Scientist: The target is a bacterial SnoaL polyketide cyclase: MQTDTTSNEVVKEFFIAGYLDHDYDRVMELVAEDYVDHSPAGARSNADAVNILRIVKDMFVDLQLVFEDVFSAGELVTTRIQYKGYQAGECCGVAPTGRWVAFDALENFRVVDGKIVESWGYWPEAQITAMLTEQRMFSGI

The starting design is an 87-residue minibinder: SEEEGLTPAERRRRRRVRAIDALIDLARAILALAEKEGPELVEKWRKFLLQMILKIGGSPYTDEELEAMNAAQLIDALHEVLIRQEQ

Co-folded model of the target and the binder:
């Protein structure tokens, strides 16, 4: 049964607070203390989630998110989100380039009692790396 | 563990493959939930999966073949597409 916040709204607020507003106190409220992250980052607490978000803040300037699609069933919320920004810090093993990147990611969550308790994420690192390291083969082509 | 002796790059790839496997297990769990709710939710999930595969690109299937797949087939296709990213 829905209360004041739906699971989709919790997930959206997590992205806004964590990635756009850098409101880490709010992230600590939205994410469970025993949160489990199945992404390669492997967070095991809400404090871990904040640490990961601080790293992401350093990766990009002028970060924008586009919520392209959202689906939910029961406690599970899946999203396809486009990240857009200029690379200002190390990302995917690539030193800062200042290049604009845009990529789609899968970001999926289990929400219980208004808190994110579990997540599954996939960033297309090979595509991101290629965009960051791509050089023009010929000048002007 | 089996990760002893792997290079950092090999360890990163294993973490990414495990993350993909977990994502696919989730996608199957979502399908099971949608099936309990009914065909409208199953069709919404099928369309979500289809759009993700089309946006990732690099699929060995044509758009027409993908559009004809049911949700279970699209989960298998998504797995294949994501694993290809890790070559």
């Amino acid at each position: 049964m829905q209360t004041d916040t739906t699971s989709n709204e919790v997930v959206k607020e997590f992205f806004i607070a964590g990635y756009l507003d850098h409101d880490y106190d709010r992230v600590m409220e939205l994410v469970a203390e025993d949160y489990v992250d199945h992404s390669p980052a492997g967070a095991r607490s809400n404090a871990d989630a904040v640490n990961i978000l601080r790293i992401v803040k350093d990766m990009f300037v002028d970060l924008q998110l586009v919520f392209e699609d959202v689906f939910s069933a029961g406690e599970l919320v899946t999203t396809r989100i486009q990240y857009k920004g200029y690379q200002a810090g190390e990302c995917c093993g690539v030193a800062p380039t200042g290049r604009w990147v845009a990529f789609d990611a899968l970001e999926n969550f289990r929400v219980v009692d208004g808190k994110i308790v579990e997540s599954w994420g996939y960033w297309p690192e090979a595509q991101i790396t290629a965009m960051l390291t791509e050089q023009r083969m010929f000048s002007g082509i | 563990s089996e990760e002893e002796g792997l290079t950092p790059a090999e360890r990163r790839r294993r973490r990414r493959v495990r993350a993909i496997d977990a994502l696919i297990d989730l996608a199957r769990a979502i399908l099971a939930l949608a099936e309990k709710e009914g065909p409208e939710l199953v069709e919404k999930w099928r369309k979500f999966l289809l759009q993700m595969i089309l946006k990732i690109g690099g699929s060995p299937y044509t758009d027409e073949e993908l559009e004809a797949m049911n949700a279970a087939q699209l989960i298998d296709a998504l797995h294949e597409v994501l694993i290809r990213q890790e070559q």

How does it sit?

Colleague: The binder's first two helices lie across the target's strands, covering Phe71, Leu76, Leu106, Trp120 and Tyr122. Helix 1 also reaches the target's His38–Pro40 loop and Glu125, while helix 4 touches its Tyr122 and Gln127. Every structure and binding effect here is computed, not measured.

Scientist: What does Arg16His + Ala22Ile do in the binder's first helix?

Colleague: It gives a large predicted loss. His16 still touches target Pro40 and Glu125 but loses arginine's salt bridge to the latter, while Ile22 meets target His38 as alanine does. Histidine is mostly uncharged, which may explain the cost.

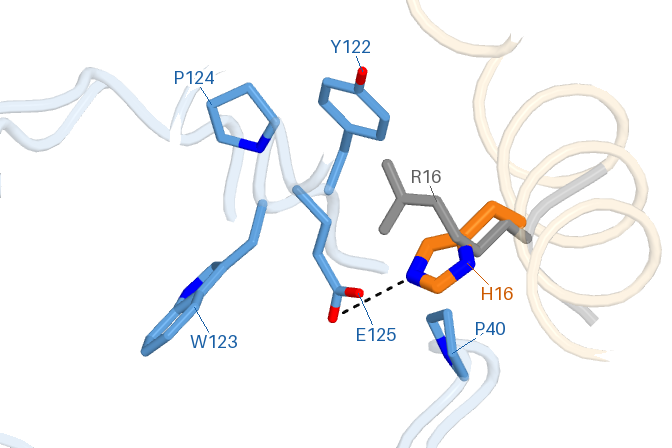
Arg16His near target Pro40 and Glu125, with the old side chain gray, the new one orange and target residues blue. The close-ups each come from a single predicted structure, whose polar contacts are dashed; the text counts only contacts that most of the models share.

Scientist: And Leu23His + Ile30Val?

Colleague: The calculation disfavors it. Leu23 only grazes target Leu106, Asn108 and Trp120, whereas His23 rests on Leu106 and hydrogen-bonds to Asn108. Val30 keeps the contacts with target Phe71 and Leu76. A polar ring may suit this largely greasy patch poorly, though the smaller valine could also contribute.

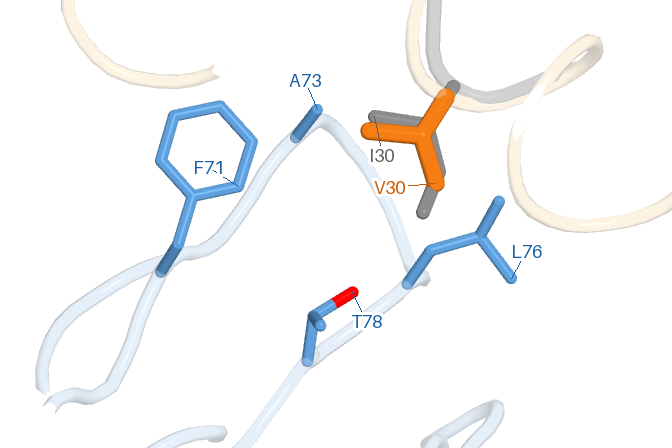
Ile30Val beside target Phe71 and Leu76.

Scientist: What about Phe48Arg + Gln51Glu in helix 2?

Colleague: That is predicted to destabilize the complex greatly, and no reliable pose emerges. Phe48 spans target Asp69 to Phe71, Thr78 and Thr79, while Gln51 brushes target Arg80. Two new charges may be a poor substitute for that broad packing.

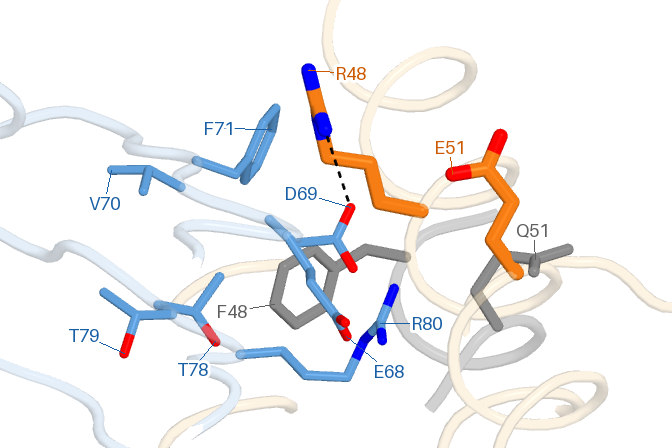
Phe48Arg + Gln51Glu near target Asp69, Phe71 and Arg80.

Scientist: How does Leu23Glu + Ile30Lys fare?

Colleague: It is strongly disfavored, and the binder cannot be placed with confidence. Both original side chains face hydrophobic parts of the target's strands, where burying a charge is probably costly.

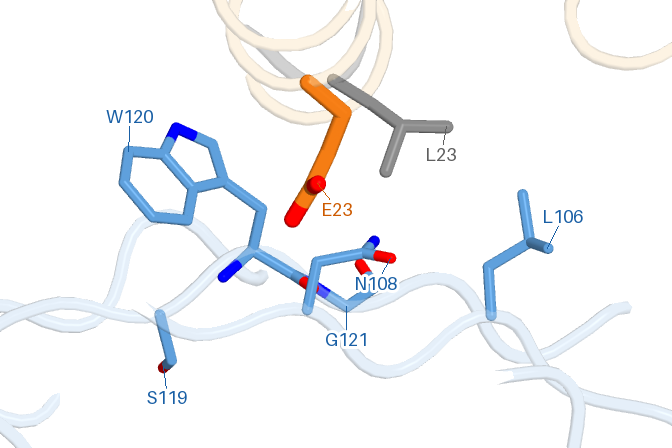
Leu23Glu, overlaid on the earlier pose, near target Leu106, Asn108 and Trp120.

Scientist: And Leu33Trp + Gln51Trp?

Colleague: A large predicted loss, with no dependable pose to explain it. Leu33 fits against target Ala73 and Leu76, and Gln51 lies near target Arg80. Tryptophan may be too bulky at either site.

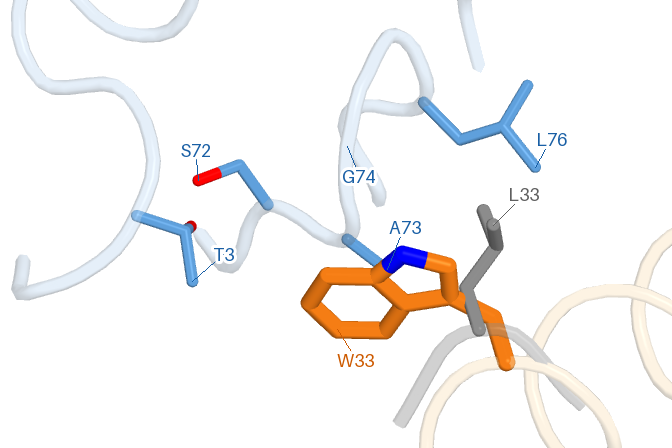
Leu33Trp beside target Ala73 and Leu76.

Scientist: What happens with Phe48Leu + Gln51Tyr?

Colleague: This step brings a large predicted gain and becomes the parent sequence, the basis for comparison. Leu48 keeps target Asp69 and Phe71 and adds Arg80. Tyr51 lies against that arginine and hydrogen-bonds to target Asp104. An aromatic ring with a polar tip plausibly suits this charged pair, but neither mutation can be credited alone.

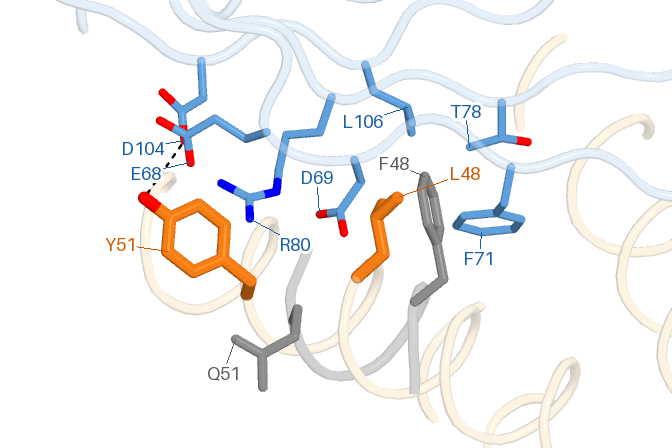
Phe48Leu + Gln51Tyr with target Phe71, Arg80 and Asp104.

Scientist: On that parent sequence, what about Ile30Val + Lys44Phe?

Colleague: The calculation strongly disfavors it and leaves the pose uncertain. Ile30 normally touches target Leu76, and Lys44 lies along target Phe71. Trimming the first or replacing the second's flexible, charged chain could be responsible.

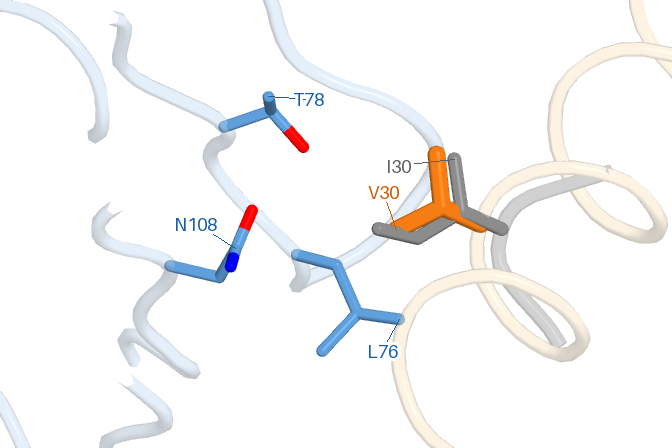
Ile30Val, overlaid on the earlier pose, near target Leu76, Thr78 and Asn108.

Scientist: And Leu26Asn + Leu82Met?

Colleague: This pair is predicted to stabilize the complex and joins the parent sequence. Asn26 gives up leucine's contact with target Leu76, keeps Trp120 and hydrogen-bonds to Asn108. In helix 4, Met82 stays against target Tyr122. Either the paired amides or methionine's flexibility might help.

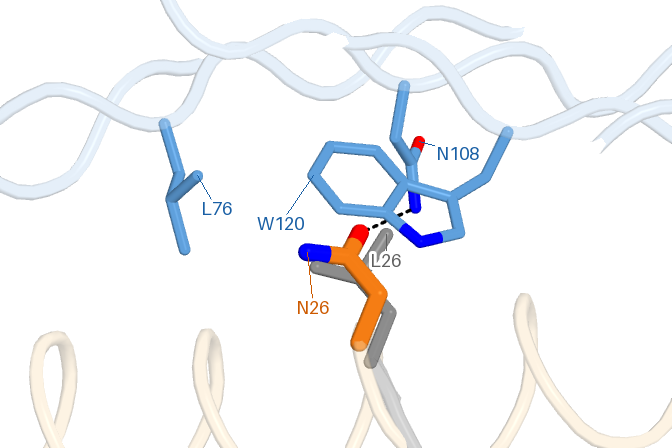
Leu26Asn among target Leu76, Asn108 and Trp120.

Scientist: What does Asn26Pro + Glu37Gln do?

Colleague: The prediction is about level, so the parent sequence stays. Pro26 retains target Trp120 without the bond to Asn108. Binder residue 37 moves its hydrogen bond from the backbone of target Gly74 to that of Gln2. New contacts elsewhere may compensate.

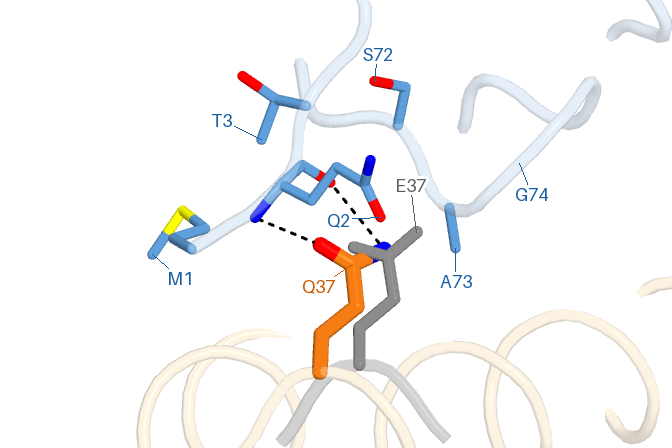
Glu37Gln near target Gln2 and Gly74.

Scientist: And Asn26Ile + Glu37Ile?

Colleague: Essentially no predicted change. Both exchange hydrogen bonds for packing, Ile26 against target Leu76, Asn108 and Trp120, and Ile37 against target Ala73. Neither polar contact therefore seems essential.

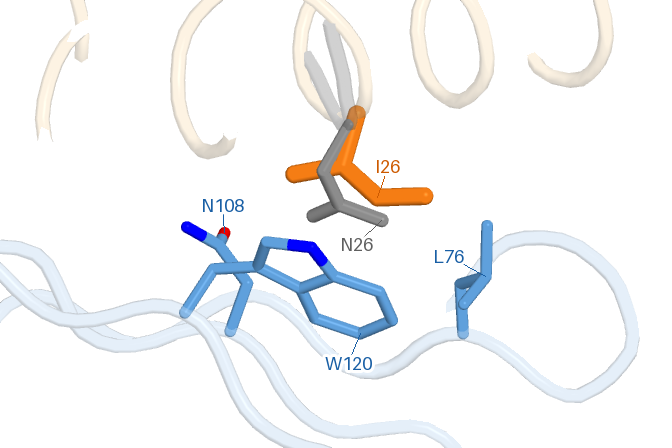
Asn26Ile among target Leu76, Asn108 and Trp120.

Scientist: How about Lys44Arg + Gln85Met?

Colleague: The calculation is indifferent. Arg44 keeps target Phe71 and adds a salt bridge to Asp69 and a hydrogen bond to the Val70 backbone. Met85, like glutamine, touches target Ala126. Binder Tyr51 loses its bond to target Asp104, possibly offsetting the additions.

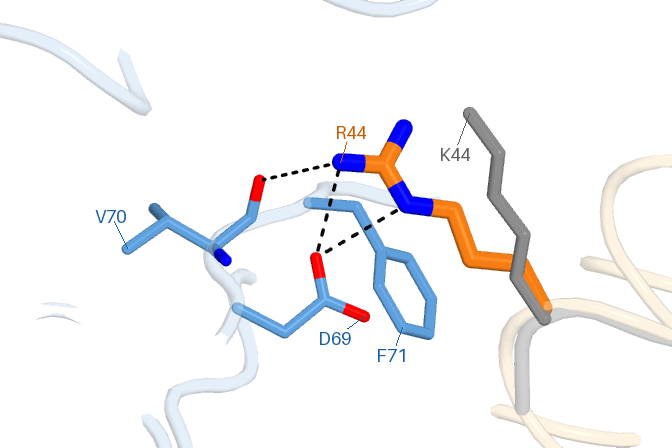
Lys44Arg beside target Asp69, Val70 and Phe71.

Scientist: And Ile20Val + Ala29Ser?

Colleague: Predicted binding hardly moves. The shorter Val20 still reaches target Tyr122, and binder residue 29 only skims target Leu76 either way.

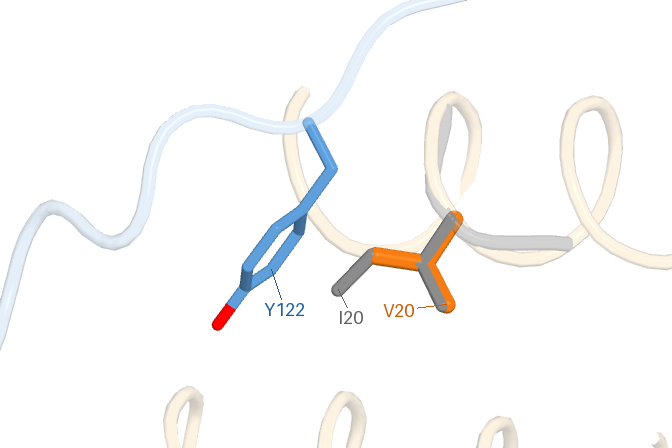
Ile20Val beside target Tyr122.

Scientist: What comes of Arg16Lys + Ala22Asp?

Colleague: Neither a predicted gain nor a loss. Lys16 preserves the salt bridge to target Glu125, suggesting that either positive side chain serves. Asp22 adds a hydrogen bond to its existing neighbor, target His38, without evident benefit.

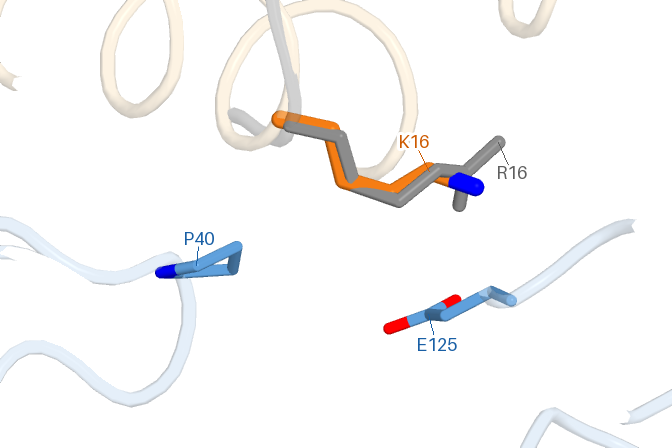
Arg16Lys with target Pro40 and Glu125.

Scientist: And Ala29Ile + Ile30Arg?

Colleague: This step is neutral in the calculation. Ile29 has no steady target contact. Arg30 keeps isoleucine's packing against target Leu76 and Asn108 and hydrogen-bonds to Thr78 and the Val77 and Phe109 backbones. A charge seems tolerable here when it finds partners, so Glu23 may have been the greater problem in Leu23Glu + Ile30Lys.

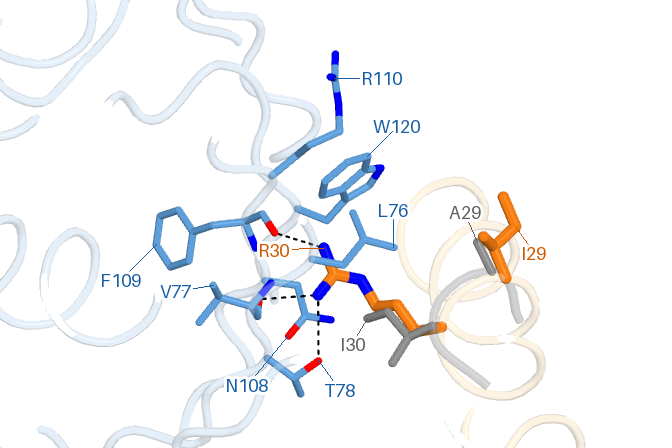
Ala29Ile + Ile30Arg near target Leu76, Val77, Thr78 and Phe109.

Scientist: What about Arg16Met + Lys44His?

Colleague: It is predicted to destabilize the complex. Met16 touches target Pro40 and Glu125 but cannot form the salt bridge. His44 keeps target Phe71 and gains a hydrogen bond to Asp69, making the missing bridge the likelier cause.

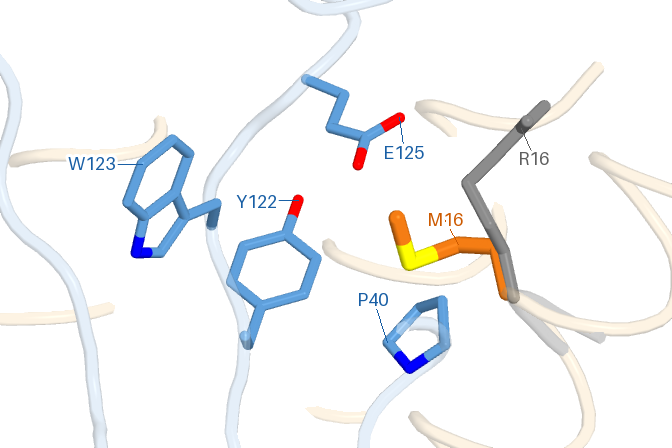
Arg16Met near target Pro40 and Glu125.

Scientist: And Lys44Phe + Tyr51Trp?

Colleague: The predicted loss is large. Phe44 touches target Met1 and Asp69 as well as Phe71, and Trp51 covers target Arg80 and Asp104 without tyrosine's hydrogen bond. That bond also disappears in neutral steps, so bulky rings beside acidic groups may matter more.

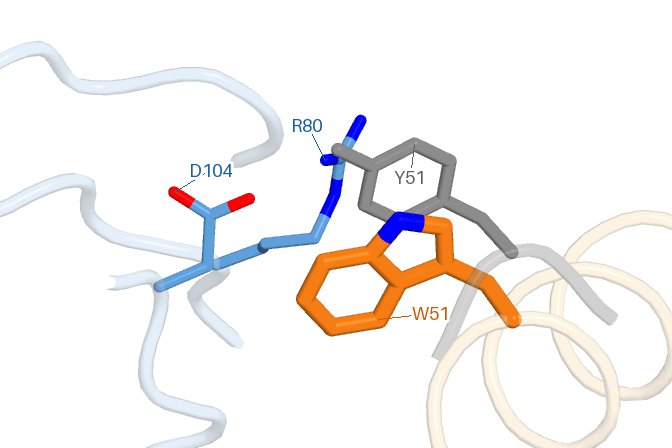
Tyr51Trp beside target Arg80 and Asp104.

Scientist: What does Arg16Leu + Leu23Asn do?

Colleague: The calculation heavily disfavors it, and the pose shifts. Leu16 loses target Pro40 and the bridge to Glu125, which binder Arg15 takes over. Leu23 in the parent sequence contacts target Leu106, Trp120 and Tyr122, but Asn23 keeps only Tyr122. Losing both anchors may let helix 1 slide.

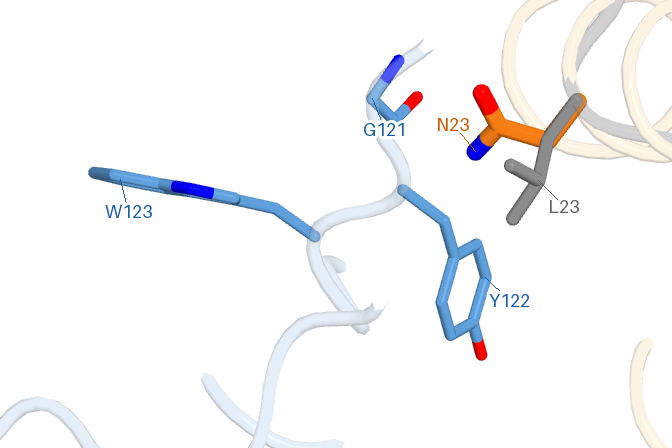
Leu23Asn near target Gly121, Tyr122 and Trp123, with the old binder overlaid on the new pose.

Scientist: Which design ranks best overall?

Colleague: The one carrying Leu26Asn + Phe48Leu + Gln51Tyr + Leu82Met, a large predicted gain over the start with a confidently modelled interface: SEEEGLTPAERRRRRRVRAIDALIDNARAILALAEKEGPELVEKWRKLLLYMILKIGGSPYTDEELEAMNAAQLIDALHEVMIRQEQ

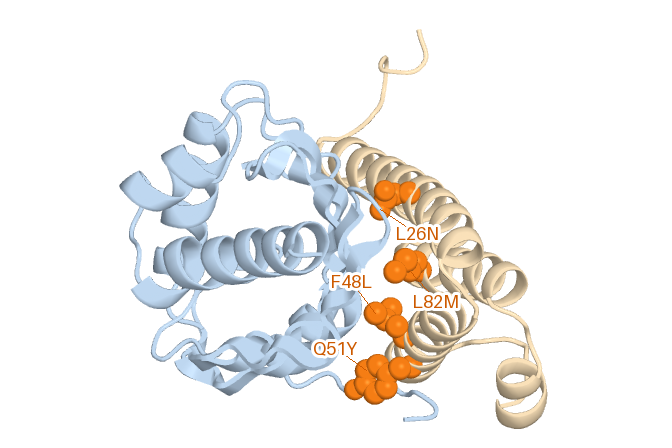
The final complex, with the target pale blue, the binder pale orange and side chains that differ from the start as orange spheres.

Scientist: So what does this target want from a binder?

Colleague: The mutations come in pairs, so preferences at single positions are inferences. On helix 1, the predictions favor arginine or lysine at 16 for target Glu125, and leucine at 23 against target Leu106, Trp120 and Tyr122. On helix 2, they favor Leu48 with Tyr51 over target Phe71, Arg80 and Asp104, and lysine or arginine at 44. Binder Asn26 with Met82 is also favored, although positions 26 and 37 accept quite different side chains.

They disfavor variants that remove the charge at binder position 16, make 23 polar, charge both 48 and 51, or carry Val30, Phe44 or Trp51. Extra hydrogen bonds alone do not reliably bring a predicted gain.